# Fitting a minibinder to a DUF2505 protein

How can a helical binder cover a greasy patch while also satisfying the polar backbone in the loops around it? The site on this DUF2505 domain-containing protein, from an Acidimicrobiaceae bacterium, poses that problem to an 81-residue minibinder. All structures here are computer models, and their effects on binding are calculated rather than measured.

Target: MGVKKFLVTQQFEASSETVHQAYRQEGTWRSFGGLPFVGDPVVTSFQASDPTLIETSYRVSIDLPPLATTFIDPEKMTFVEATTLHTDGSGSFVIVPDHYGKLLKASGRIEMVPFDTDRCERLIHGSVEVSLGWSGKLFEGPVEDAIVAGLKQALQAQADQVSVH

Starting binder: DDDDAEEELEELRDLAASLFFILIFLKAHLRFLEQKLEEDDGDEEIEEEIEKLKELIEALMDYIQEIIEEVQELQEEIDDQ

The two are predicted to dock like this:
Amino acid sequence: MGVKKFLVTQQFEASSETVHQAYRQEGTWRSFGGLPFVGDPVVTSFQASDPTLIETSYRVSIDLPPLATTFIDPEKMTFVEATTLHTDGSGSFVIVPDHYGKLLKASGRIEMVPFDTDRCERLIHGSVEVSLGWSGKLFEGPVEDAIVAGLKQALQAQADQVSVH
Amino acid sequence: DDDDAEEELEELRDLAASLFFILIFLKAHLRFLEQKLEEDDGDEEIEEEIEKLKELIEALMDYIQEIIEEVQELQEEIDDQ
């Protein structure tokens, strides 16, 4: 069935431990902004535990055509990214639409790979699936491809904002 | 039966709402690509991606319109009962 898998490789000039610990800090998540296709994220939950649990809320920032407002409240075009980060360098996330978009499923698995003592890669093994109804099946692949491209850009833009020492 | 018609209407409304949610993601991504092209004018890969995305958005909008028309027709049938 039509699950589209993808890989994002994020490169950092810091050890894998340093990068992973930066993602486990509340301040890192609260500093994110200027991401593609969404407004500034809002951290709605942060638990500094093992695993570290983060929930970030996003609003899709684009004007709806007038016809869409008969089906969609623009204030409800929101989703949550729920992230789990373990001390061993692994993690995962799930994107959960709050009200609409239940036909879209997106998730990822996170892995830290050391390169050198001062460099690493953060790998995200992602999955996207859309179900567009019987007549929409021809669009599912192309739509998934476009969502994957957007997710790759957003994930890299977020990574570019991570402060590591 | 009549309960089946009401259930189909609800399913079509949910489908339409979900399609609009997906459409908005695609339009937001298009806006990002257009901004990126302004910064890196002449990037043929970005230009090609923009064109493909525009065609996809138009096709999806046509599909959404078909679903909306089905919702309206079914609602009228229910209201006429």
């Amino acid at each position: 069935m039509g699950v589209k898998k993808f890989l994002v490789t994020q490169q950092f000039e810091a050890s894998s431990e340093t990068v992973h610990q930066a993602y486990r800090q509340e301040g890192t998540w609260r500093s994110f902004g200027g991401l593609p296709f969404v407004g500034d994220p809002v951290v709605t939950s942060f638990q500094a535990s093992d695993p570290t649990l983060i929930e970030t809320s996003y609003r899709v920032s684009i004007d709806l055509p007038p016809l869409a407002t008969t089906f969609i409240d623009p204030e409800k075009m929101t989703f949550v990214e729920a992230t789990t980060l373990h001390t061993d360098g692994s993690g995962s996330f799930v994107i959960v639409p709050d009200h609409y978009g239940k036909l879209l499923k997106a998730s990822g698995r996170i892995e830290m790979v050391p390169f050198d003592t001062d460099r690493c890669e953060r790998l995200i093994h992602g999955s996207v699936e859309v179900s567009l109804g019987w007549s929409g099946k021809l669009f599912e692949g192309p739509v998934e491809d476009a969502i994957v491209a957007g997710l790759k850009q957003a994930l890299q833009a977020q990574a570019d904002q991570v402060s590591v020492h | 039966d009549d309960d089946d018609a009401e259930e189909e209407l609800e399913e079509l409304r949910d489908l339409a709402a979900s399609l609009f949610f997906i459409l908005i993601f695609l339009k937001a991504h298009l806006r990002f690509l257009e901004q990126k092209l302004e910064e890196d004018d002449g990037d043929e890969e970005i230009e090609e991606e923009i064109e493909k995305l525009k065609e996809l958005i138009e096709a999806l909008m046509d599909y959404i319109q078909e679903i909306i028309e089905e919702v309206q027709e079914l609602q009228e049938e229910i209201d006429d009962q």

Substitutions always name binder residues. Each round starts from the best design so far and is compared with it.

## Hydrophobic contacts along both binder helices

Problem: Round 1 tries F20Y/I68S. F20, in helix 1, rests against target A68, F71 and I72, while I68, in helix 2, meets target L67 and F71. What do two hydroxyls do?

Solution: Predicted affinity is essentially unchanged, and neither substitution is kept. Y20 shifts toward target I62, L64, P65 and M77 and hydrogen-bonds to the D63 backbone, perhaps just trading contacts. S68 keeps the same neighbors.

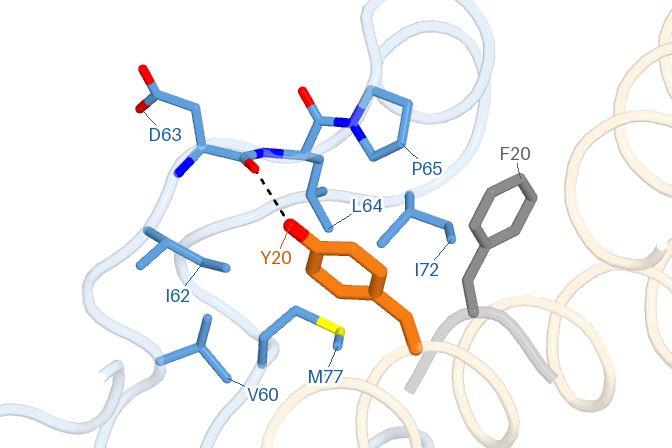
F20Y near target I62, D63, L64 and M77, with the old side chain gray, the new one orange and target residues blue. In every panel, a dashed line is a polar contact in that particular model; a bond that most other predictions lack is treated as absent in the text.

Problem: Round 2 tests A17I/Y63V. A17 touches target Y100. Y63 lies along target S135, G136 and F139 and hydrogen-bonds to the L132 and G136 backbone. How does the pair fare?

Solution: It is predicted to impair binding and is dropped. The variant cannot be placed reliably, so its contacts are unknown. Valine lacks tyrosine's reach and hydroxyl, but crowding by I17 could also be responsible.

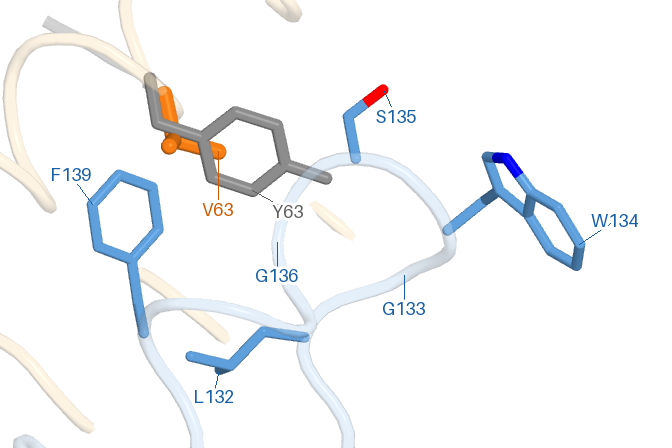
Y63V, laid onto the earlier design's pose, near target L132, S135, G136 and F139.

Problem: Round 3 makes A28L/I68V, where A28 touches target F37 and I68 meets target L67 and F71. What follows from enlarging one and trimming the other?

Solution: The pair scores level with the starting design, which stays. L28 also reaches target I62, and V68 retains its partners. Both positions seem to allow some variation in size.

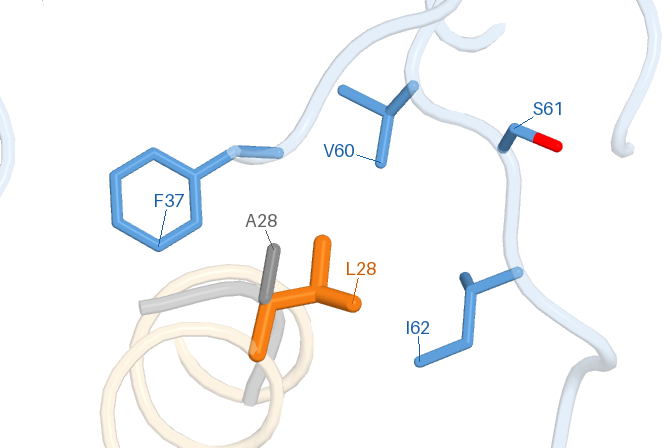
A28L beside target F37 and I62.

Problem: Round 4 introduces H29F/F32Y, farther along helix 1. H29 lies against target A149 and G150, and F32 against target P36 and Q153. Do the new rings matter?

Solution: Predicted affinity is much higher, and this becomes the best design so far. F29 adds target F37 and Q153, Y32 keeps its neighbors, and binder K36 gains a hydrogen bond to Q153. A nonpolar ring plausibly suits this surface better than histidine, though neither substitution is tested alone.

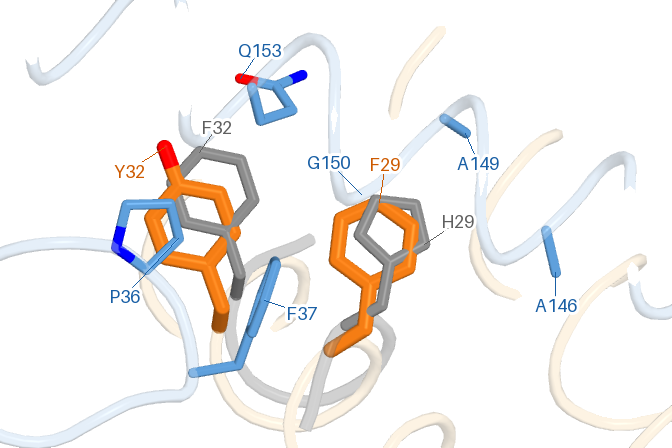
H29F/F32Y among target P36, F37, A149, G150 and Q153.

## The target's loops and adjoining helices

Problem: Round 5 makes only S18D. S18 now hydrogen-bonds to the backbone of target Y100. What does a negative charge do here?

Solution: It is predicted to improve binding and is carried forward. D18 hydrogen-bonds to the target G101 backbone and touches G101 and L103. Carboxylates are good acceptors for backbone NH groups, which may explain the gain.

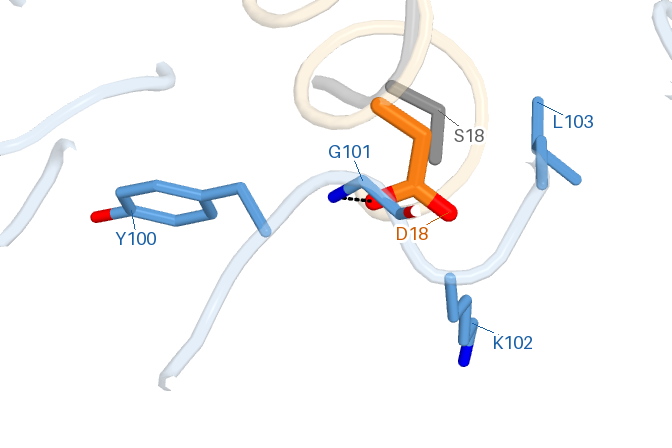
S18D at the target loop from Y100 to L103.

Problem: Round 6 tests I22L/L56V. I22 only grazes target L103, L132 and V143, while L56 rests on target P142 and V143. Does reshaping them count?

Solution: The pair is predicted to be harmless but no help, and is set aside. L22 meets target L104, and V56 keeps both partners. Similar hydrophobic groups seem to serve equally well.

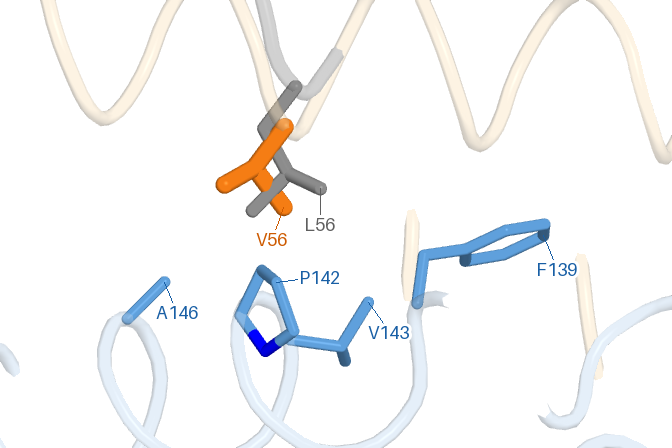
L56V beside target P142 and V143.

Problem: Round 7 brings L15Y/I24F. L15 brushes target L103 and L132, and I24 sits against target I62, L64 and M77. How do aromatics compare?

Solution: The variant scores above the best design so far and replaces it. Y15 settles against target L103 and L132 and hydrogen-bonds to the L132 backbone. F24 keeps target I62 and L64, exchanging M77 for P65 and A68. Both rings probably cover more hydrophobic surface, but their contributions cannot be separated.

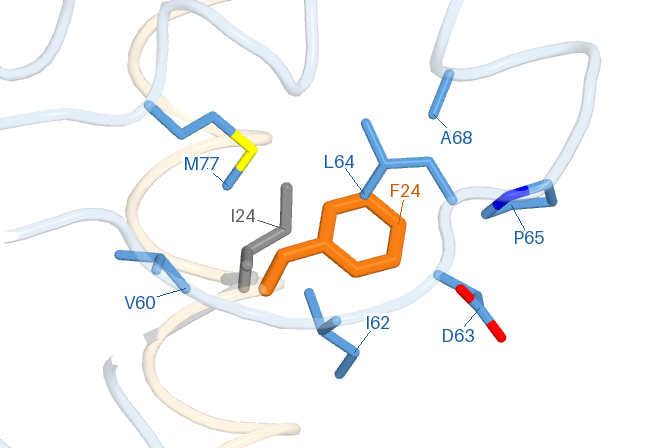
I24F among target I62, L64, P65, A68 and M77.

Problem: Round 8 tries L60F/L74R in helix 2. L60 touches target F139, while L74 has no lasting partner on the target. What changes?

Solution: Predicted affinity hardly moves, so neither is adopted. F60 still meets F139, and R74 finds no stable contact, likely leaving little to gain.

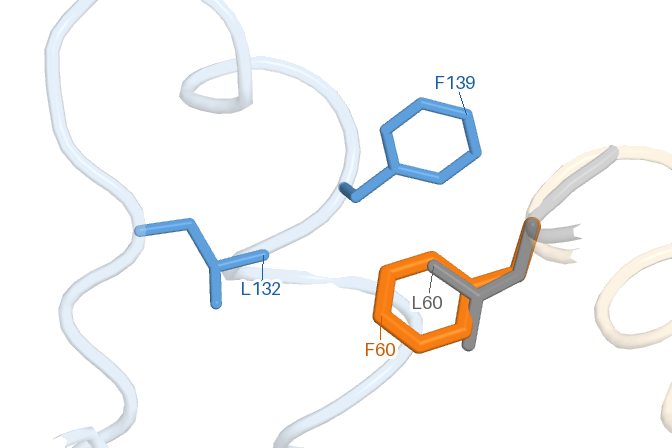
L60F near target L132 and F139.

Problem: Round 9 tests R13V/L19I. R13 hydrogen-bonds to the target T70 backbone and leans on F71, while L19 skims target L103 and L132. What is the effect?

Solution: The pair is predicted to be neutral and is not kept. V13 loses the hydrogen bond and only grazes F71, and I19 stays marginal. The arginine's bond, probably exposed to competing water, appears dispensable.

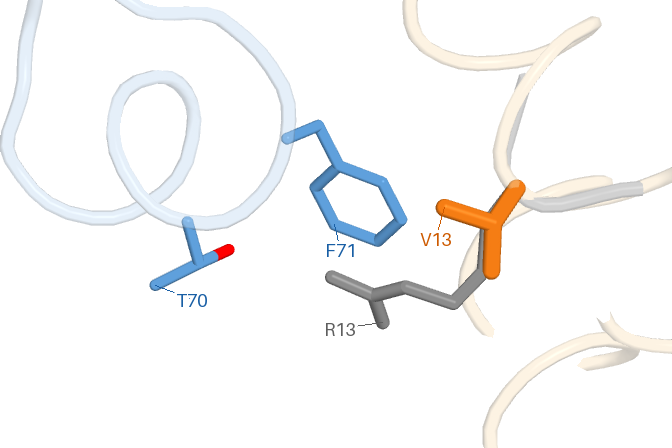
R13V beside target T70 and F71.

## Around target F37 and F139

Problem: Round 10 makes A28S, where the alanine now touches target F37 and I62. Does a small polar group suit this spot?

Solution: It scores about the same, and alanine stays. S28 hydrogen-bonds to the target F37 backbone but loses I62. The new bond may merely repay the cost of stripping water from the hydroxyl.

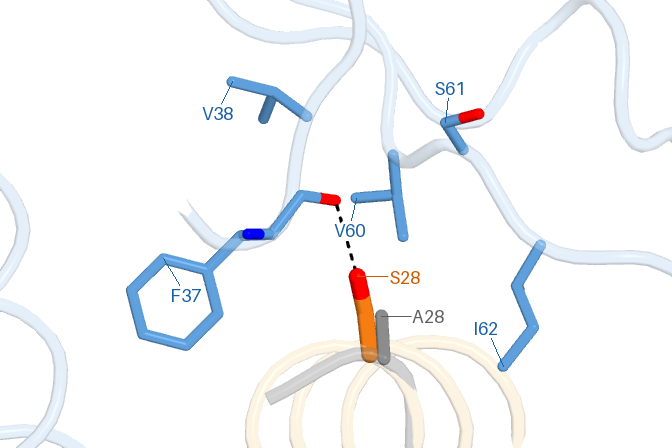
A28S near target F37 and I62.

Problem: Round 11 tests L60F by itself, again replacing a leucine that meets target F139. How does it fare alone?

Solution: Predicted binding holds steady, so leucine remains. F60 touches target V143 as well as F139, showing that an added contact need not bring a predicted gain.

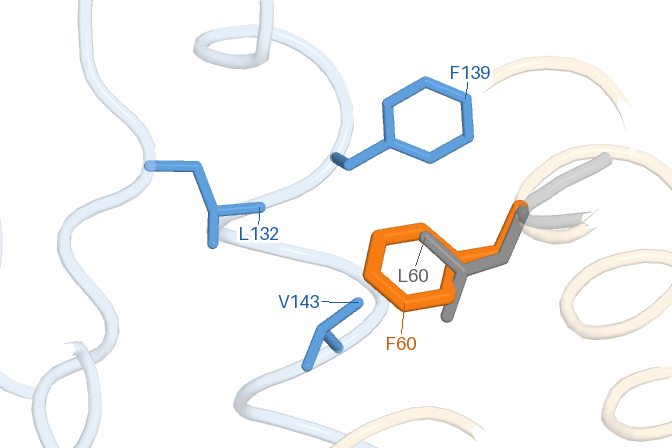
L60F near target F139 and V143.

## Polar contacts along helix 1

Problem: Round 12 tries R13T/D18E. R13 engages the target T70 backbone and F71, and D18 the target G101 backbone and L103. Does side-chain length matter?

Solution: Predicted affinity is similar, and the pair is left behind. T13 retains only F71. E18 spans target Y100 to L103, hydrogen-bonding to the G101 and K102 backbone. The loop seems to accept either acid.

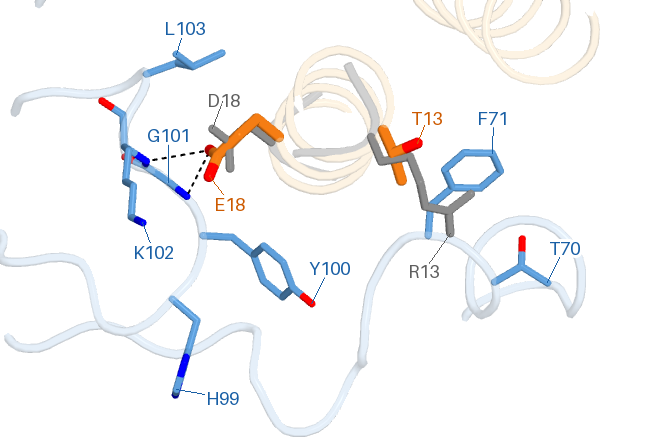
D18E/R13T near target T70, F71 and the loop from Y100 to L103.

Problem: Round 13 makes K36R, replacing a lysine that hydrogen-bonds to target Q153. How does arginine compare?

Solution: It is predicted to be harmless, with no advantage, and lysine stays. R36 also bonds to Q153, so either donor apparently suffices.

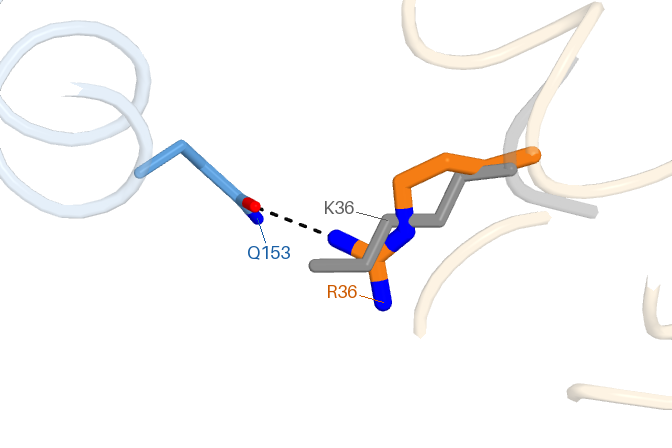
K36R beside target Q153.

## Side-chain size across the interface

Problem: Round 14 tests Y15V/F29G. Y15 contacts target L103 and L132, including the L132 backbone, and F29 covers target F37, A149, G150 and Q153. What do smaller residues do?

Solution: The variant scores far below the best design so far and is discarded. V15 has no stable target contact, G29 hardly reaches F37, and binder K36 loses its bond to Q153. Lost hydrophobic cover is the likely cause, and glycine may also loosen the helix. Neither substitution can be singled out.

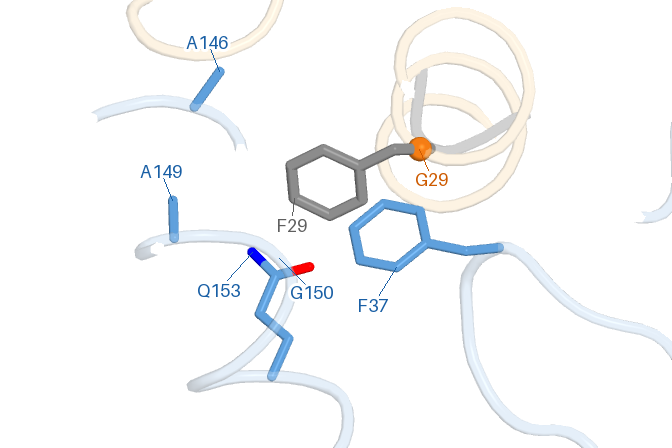
F29G near target F37, A149, G150 and Q153.

Problem: Round 15 makes A59F/I68L in helix 2. A59 touches target F139, and I68 meets target L67 and F71. How does this pair fare?

Solution: It is predicted to be very harmful and is dropped. Both residues keep their partners, so the contacts explain little, although binder L60 loses F139. Because serine and valine are tolerated at 68, crowding by F59 is the likelier cause, but that remains an inference.

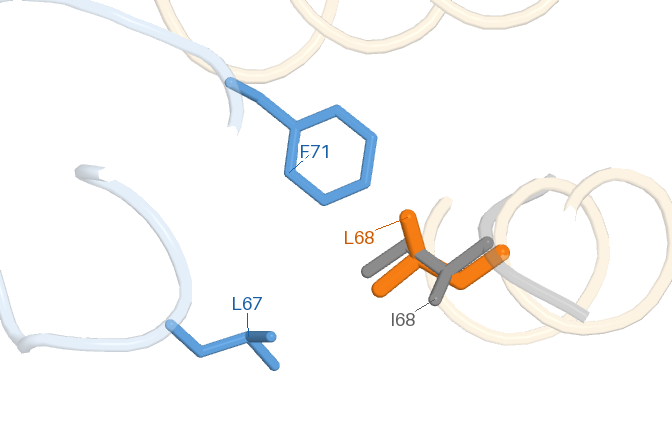
I68L beside target L67 and F71.

## What this target wants

The best design overall comes from round 7. It carries L15Y/S18D/I24F/H29F/F32Y, has a confidently modelled interface and scores far above the start.

Final binder: DDDDAEEELEELRDYAADLFFILFFLKAFLRYLEQKLEEDDGDEEIEEEIEKLKELIEALMDYIQEIIEEVQELQEEIDDQ

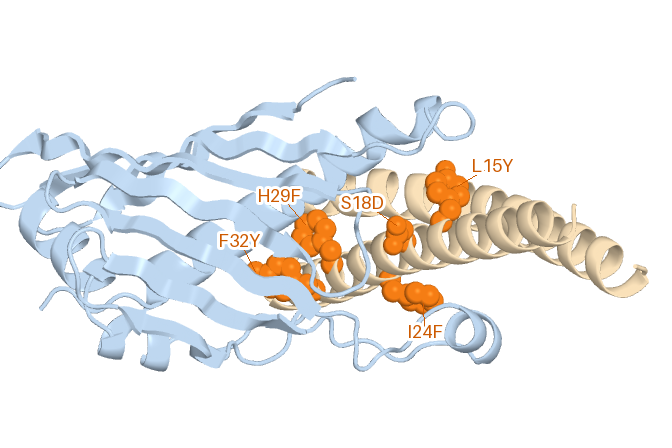
The whole final complex, with the target pale blue, the binder pale orange and side chains that differ from the start as orange spheres.

The predictions favor an aromatic face on binder helix 1. F20, F21, F24 and F25 cover the hydrophobic patch that includes target F37, I62, L64, F71 and M77. Y15 lies against target L103 and L132, while F29 and Y32 cover the area around target F37 and Q153. The evidence for Y15, F24, F29 and Y32 comes from paired substitutions, and F21 and F25 are untested.

An acid at binder position 18 suits the backbone around target G101. On helix 2, the models favor keeping Y63 and a small A59 beside target F139. Binder positions 13, 19, 22, 28, 36, 56 and 60 tolerate the replacements tried, without predicted gain.

The predictions argue against shrinking Y15 and F29 together, and against the pairs A17I/Y63V and A59F/I68L.